# A nanobody against a nuclear transport factor 2 family protein, step by step

Our starting design was this nanobody: ELQLVESGGGLVQAGGSLTVSCAASGFTFSSYVMGWSRQAPGKERELVAWISGGGSTEYEDTVKGRFTISRDNAKNTLYLQMNSLKPEDTAMYYCARLRWVGNVKTYWGQGTQVTVSG

Its target was a nuclear transport factor 2 family protein: MNTPTDTLNRYFSLSNTAGQNGQDFTELIKLFASEATITSGRGETAKGIDGIQDFFRTFFARNTELHHVWNTRRVDSTQYAVDWAVAGRSAAGKVFAITGTDTATLNADNRITSLLVEVH

Every structure and binding effect here was computed, not measured. Numbering runs sequentially along each chain.

The nanobody sat across the target helix carrying R57, T58, A61 and R62. Its CDR1 residue V33 rested on that helix, while W50 in CDR2 lay against target R42 and R62. CDR3 reached toward target G19 and F25, and the framework met target A91 and A92.

## Step 1: V33A

Let's begin with binder V33, which touched target T58 and A61. Shortening it to alanine was predicted to impair binding. No reliable pose emerged, perhaps because alanine was too small to fill the space against the helix.

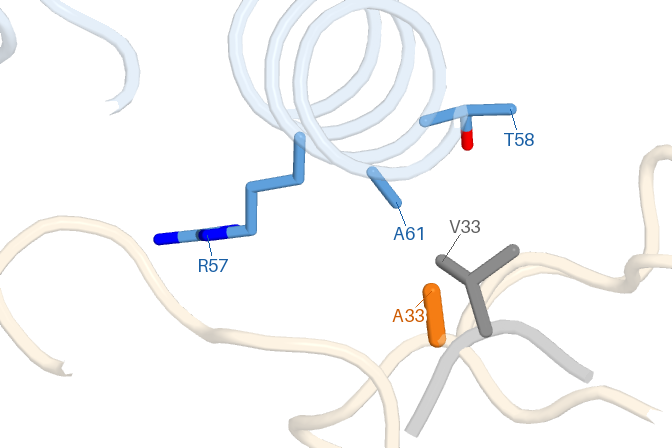
V33A near target R57, T58 and A61, with the old side chain gray, the new one orange and target residues blue. Here and below, any dashes link polar atoms that lie close in one sampled model; only those that persist from model to model count as bonds in the text.

## Step 2: V104G

V104G removed a CDR3 side chain that had no steady contact with the target. The variant came out ahead in the prediction and became the best design so far. Glycine made no steady contact either, but binder V101 gained packing against target R57, while binder R99 lost its hydrogen bond to the target's G19 backbone. Glycine may have let the loop settle differently.

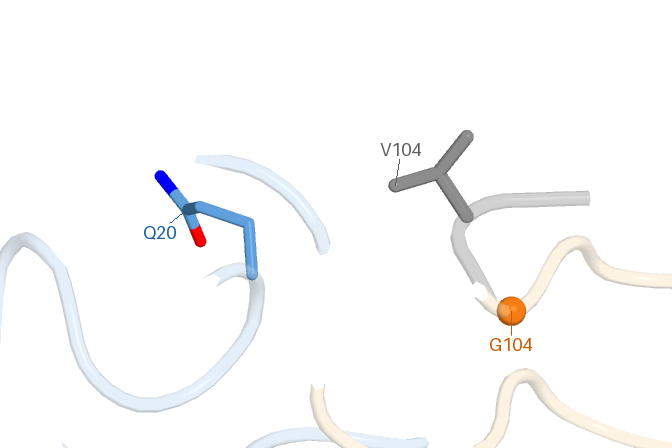
V104G with target Q20.

## Step 3: R99Y and G102H

Binder R99 lay against target G19 and T64 and hydrogen-bonded to the backbone of F60 and N63. Binder G102 shared a backbone hydrogen bond with target G19. Together, R99Y and G102H were predicted to be strongly deleterious. The nanobody could not be placed reliably, and this step alone could not apportion the blame.

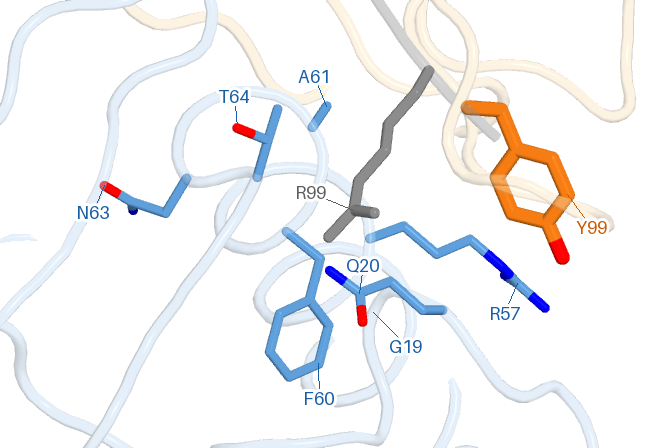
R99Y with target G19, F60, N63 and T64.

## Step 4: S52R

Over in CDR2, S52R replaced a serine that hydrogen-bonded to target D54. It fell far behind in the prediction, with no dependable pose. Arginine beside aspartate sounds attractive, but there was probably too little room.

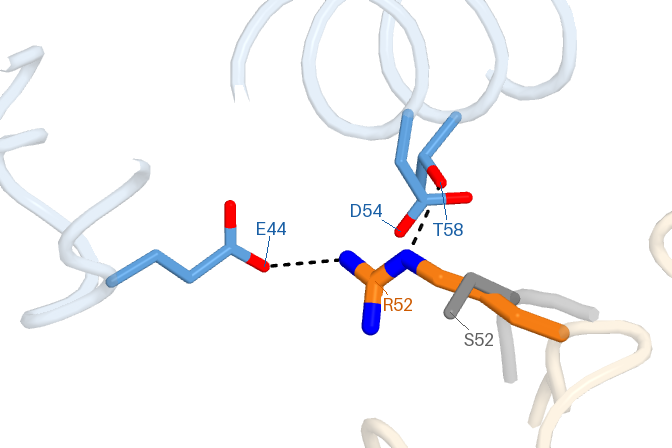
S52R with target E44, D54 and T58.

## Step 5: R99G

R99G stripped away the side chain that reached the target backbone at F60 and N63. The modelled interface deteriorated. Glycine only grazed target A61, and binder W100 lost its packing on target R57. The missing hydrogen bonds likely contributed.

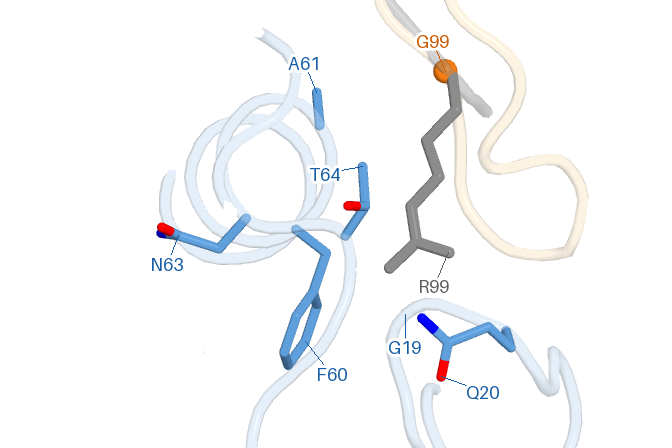
R99G with target F60, A61 and N63.

## Step 6: L98S

Next door, binder L98 leaned on target A61 and R62. Serine there was predicted to be deleterious. It kept only the A61 contact, although binder V33 and L47 gained packing elsewhere. A short, polar side chain presumably could not cover target R62 as leucine had.

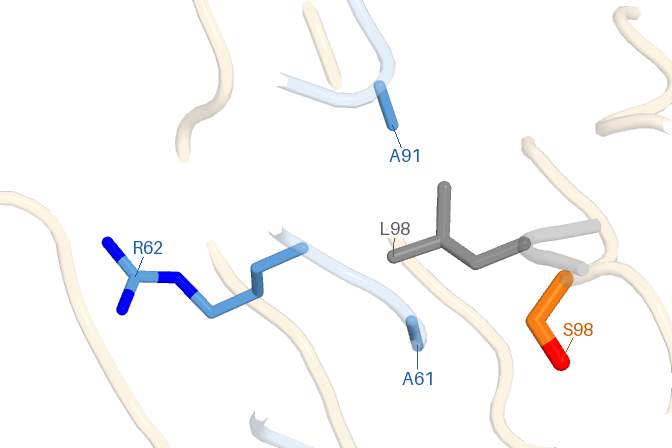
L98S with target A61, R62 and A91.

## Step 7: R99Y

What about R99Y alone, replacing the arginine bonded to target F60 and N63? It was predicted to impair binding severely, leaving the pose uncertain. So tyrosine was enough to do the damage in this background, perhaps because its rigid ring could not reproduce arginine's hydrogen bonds.

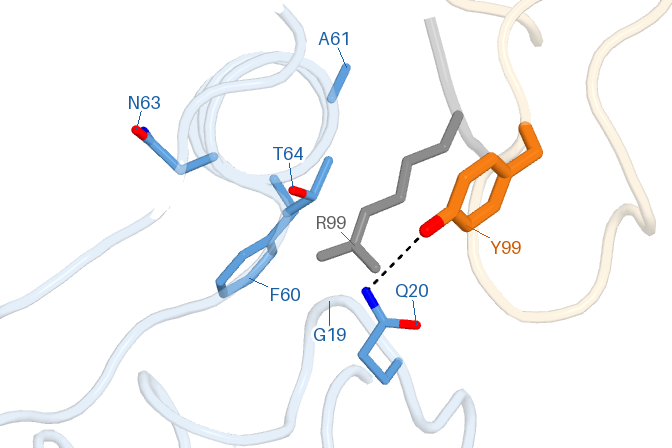
R99Y with target F60, N63 and T64.

## Step 8: V101D

Binder V101 nestled against target F25 and R57, and V101D put a negative charge there. The variant came out far behind in the prediction. It had no reliable pose, but burying a carboxylate beside phenylalanine plausibly cost more than the nearby arginine could repay.

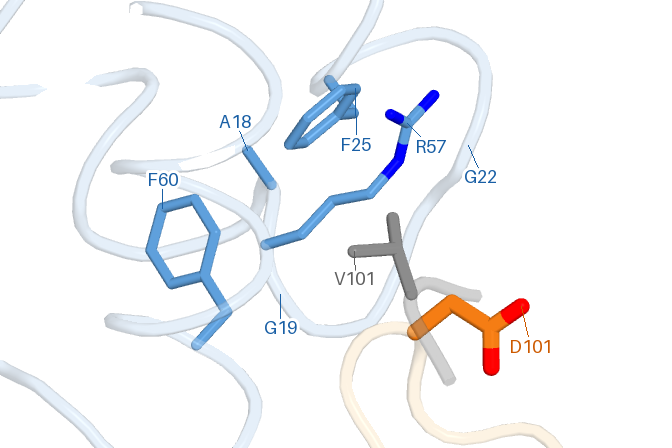
V101D with target F25, R57 and F60.

## Step 9: S52T

S52T added a methyl group to the serine bonded to target D54. This was predicted to impair binding. Threonine lost that bond and merely brushed target T58, while binder V33, L98 and W100 each lost packing. As with arginine, crowding seemed likely.

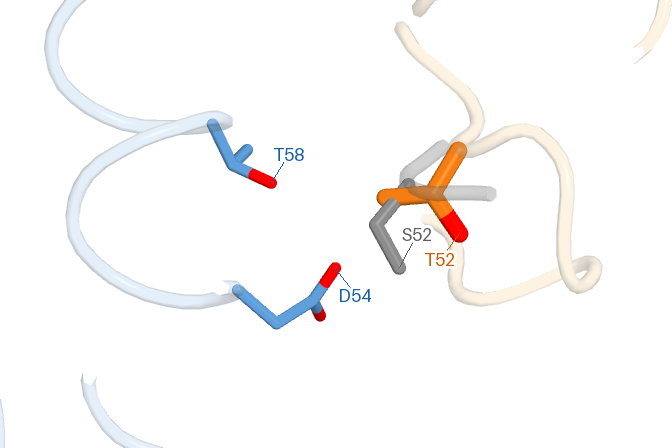
S52T with target D54 and T58.

## Step 10: E58W

Binder E58 formed a salt bridge with target R62 in the best design so far. With tryptophan in its place, the modelled interface deteriorated sharply. No trustworthy pose remained; lost charge, added bulk or both could have been responsible.

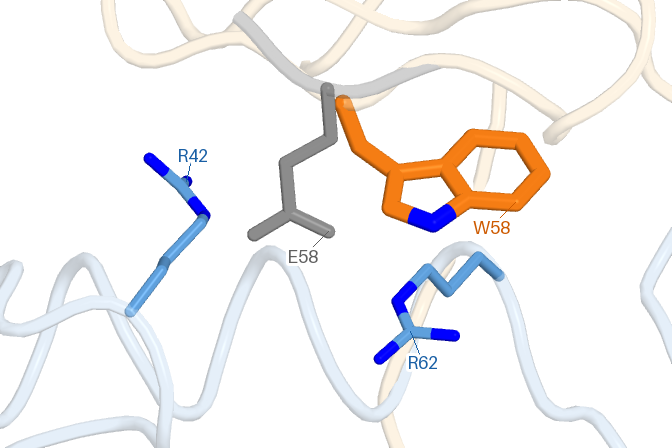
E58W laid onto the earlier design's pose, with target R42 and R62.

## Step 11: V101S

Back at the valine touching target F25 and R57, V101S introduced a small, uncharged polar group. It was predicted to be highly deleterious, and gave no settled pose. Taken with aspartate, this suggested that the site needed nonpolar packing.

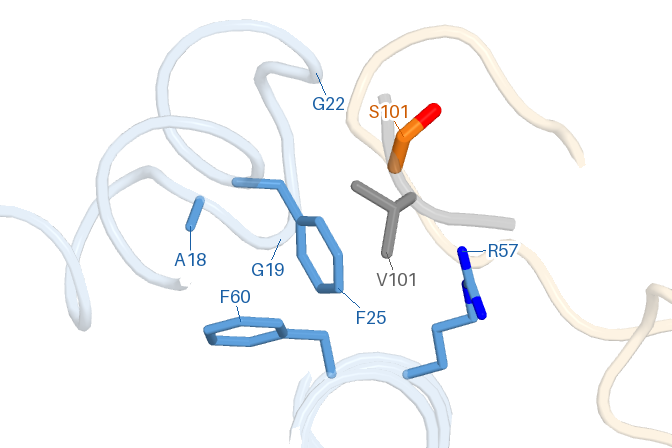
V101S with target F25, R57 and F60.

## Step 12: G53V

G53V added a side chain where the binder only skimmed target D54. The modelled interface improved, and the substitution was carried forward. Valine itself just brushed target D54 and R57, but binder S52 now packed against target T58, and the binder's G54 backbone hydrogen-bonded to target D54. The benefit probably came from repositioning those neighbours.

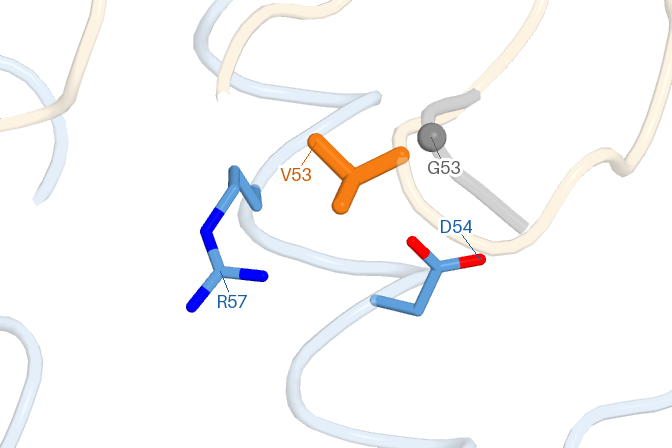
G53V with target D54 and R57.

## Step 13: V53W

V53W then enlarged that residue, lightly in touch with target D54 and R57. The prediction put it far behind. Tryptophan hydrogen-bonded to D54 and packed against R57, yet the contacts its neighbours had just gained disappeared. Its bulk may have displaced the loop.

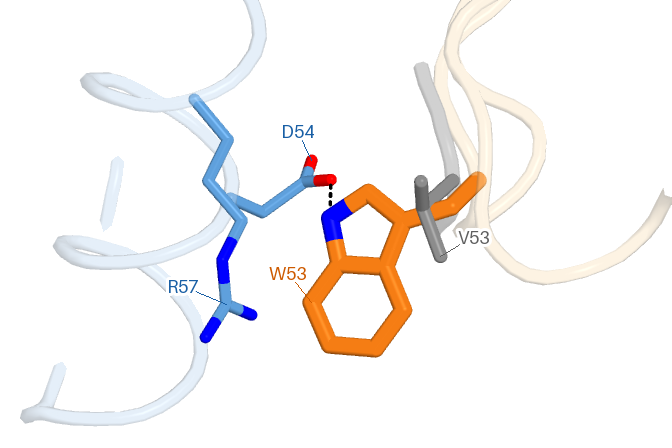
V53W with target D54 and R57.

## Step 14: S56R and W100Y

S56R and W100Y came together. At this point the serine grazed target D54, and the tryptophan grazed target G19 and R57. The pair was predicted to improve binding, and both were kept.

Arginine lightly touched target E44, D54 and F55, while tyrosine had no steady contact. Binder L47 gained packing on target R62, and binder E58 no longer sat close to the like-charged target E44. Better charge balance may have helped, but neither substitution was tested alone.

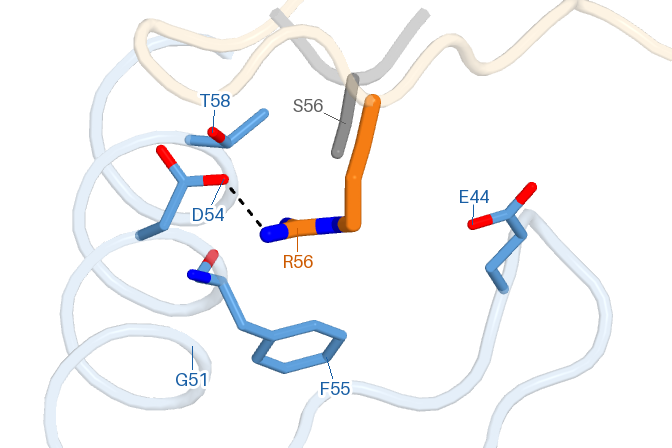
S56R with target E44, D54 and F55.

## Step 15: G54M and R99Y

G54M changed the glycine whose backbone bonded to target D54, and R99Y replaced the arginine held against target G19, F60, A61, N63 and T64. The combination was predicted to be neutral and was not kept.

Methionine preserved the backbone bond and packed against target D50 and D54. Tyrosine only skimmed target F60 and A61, and binder G102 lost its bond to target G19. Methionine may have offset tyrosine's cost, though the background had also changed since step 7.

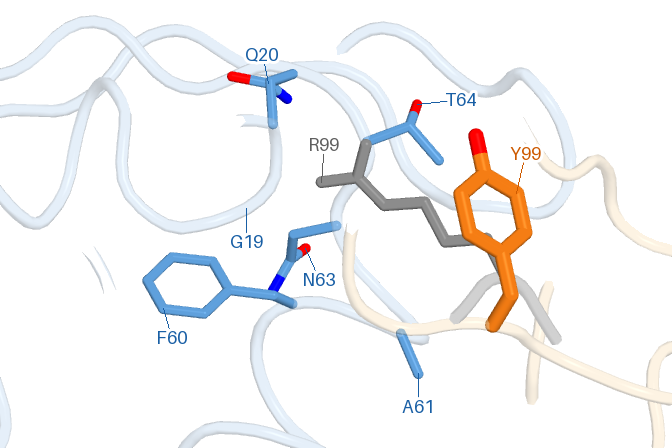
R99Y with target G19, F60 and A61.

## Step 16: T106D

Binder T106 made only glancing contact with target A91. Aspartate there was predicted to impair binding greatly. The glancing contact persisted, but binder E58 and L98 lost their hold on target R62, and binder R99 its packing on target G19. The local contacts did not explain why the effect spread.

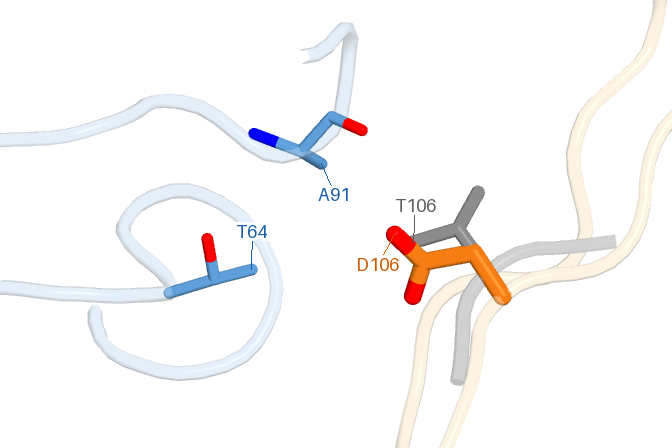
T106D with target T64 and A91.

## Step 17: E58P and G102R

E58P replaced the glutamate that lay against target R42 and paired with R62, while G102R changed the glycine bonded to target G19. The pair came out far behind in the prediction. Proline just grazed target E44, and arginine target G19, Q20 and G22. Packing on target R42 and R62 thinned, although binder R99 regained its bond to target G19. Either substitution could have been responsible.

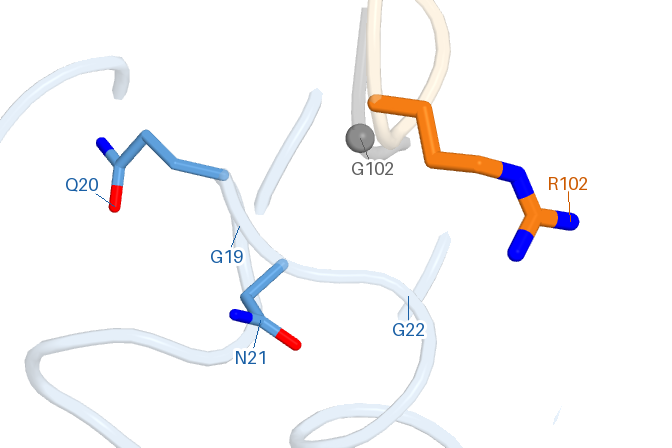
G102R with target G19, Q20 and G22.

## Step 18: W50Y

W50Y put a smaller ring where tryptophan spanned target R42 and R62. The modelled interface deteriorated. Tyrosine reached only R62, and binder L47 and L98 lost that residue, despite a new salt bridge from binder E58 to target R42. The broader indole probably suited the two arginines better.

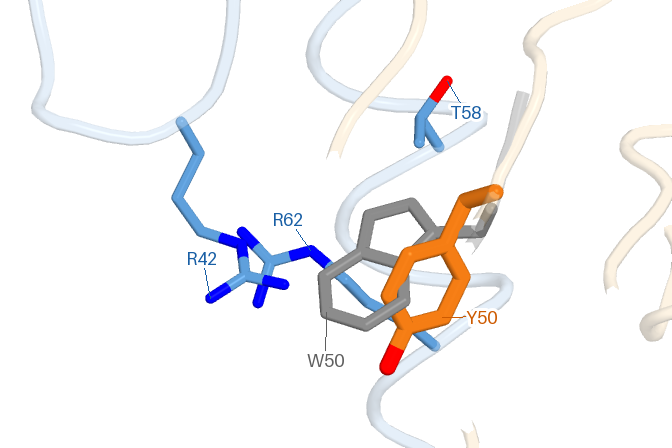
W50Y with target R42, T58 and R62.

## What the predictions favored

The overall best design carried G53V, S56R, W100Y and V104G. It came out far ahead of the start in the prediction, with a confidently modelled interface.

Its sequence was: ELQLVESGGGLVQAGGSLTVSCAASGFTFSSYVMGWSRQAPGKERELVAWISVGGRTEYEDTVKGRFTISRDNAKNTLYLQMNSLKPEDTAMYYCARLRYVGNGKTYWGQGTQVTVSG

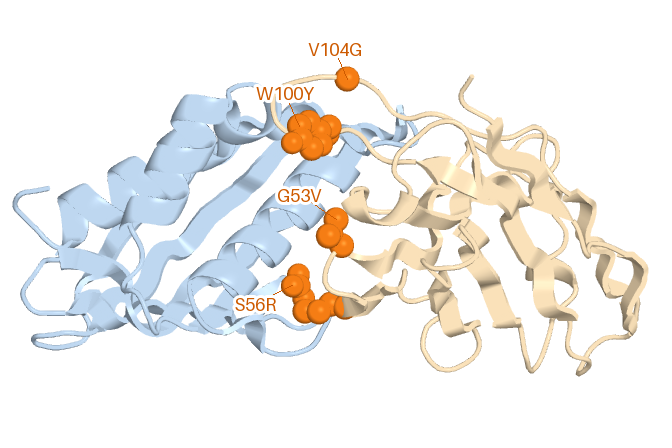
The final complex, with the target pale blue, the binder pale orange and side chains that differ from the start as orange spheres.

So what did this target want? The predictions favored nonpolar packing along its helix: binder V33 on target T58 and A61, L98 on target A61 and R62, and V101 on target F25 and R57. Target R42 and R62 were best met by a broad aromatic ring at binder position 50 and glutamate at 58.

For hydrogen bonds, they favored a small serine at binder 52 and the backbone at 54, both facing target D54. Arginine at binder 99 and the backbone at 102 engaged the target's main chain. Valine at binder 53 and glycine at 104 seemed to help indirectly, through loop shape.

The predictions argued against enlarging binder S52, shrinking V33, W50 or L98, and replacing R99 on its own. They also disfavored tryptophan at binder 53 or 58, polar side chains at 101, and aspartate at 106.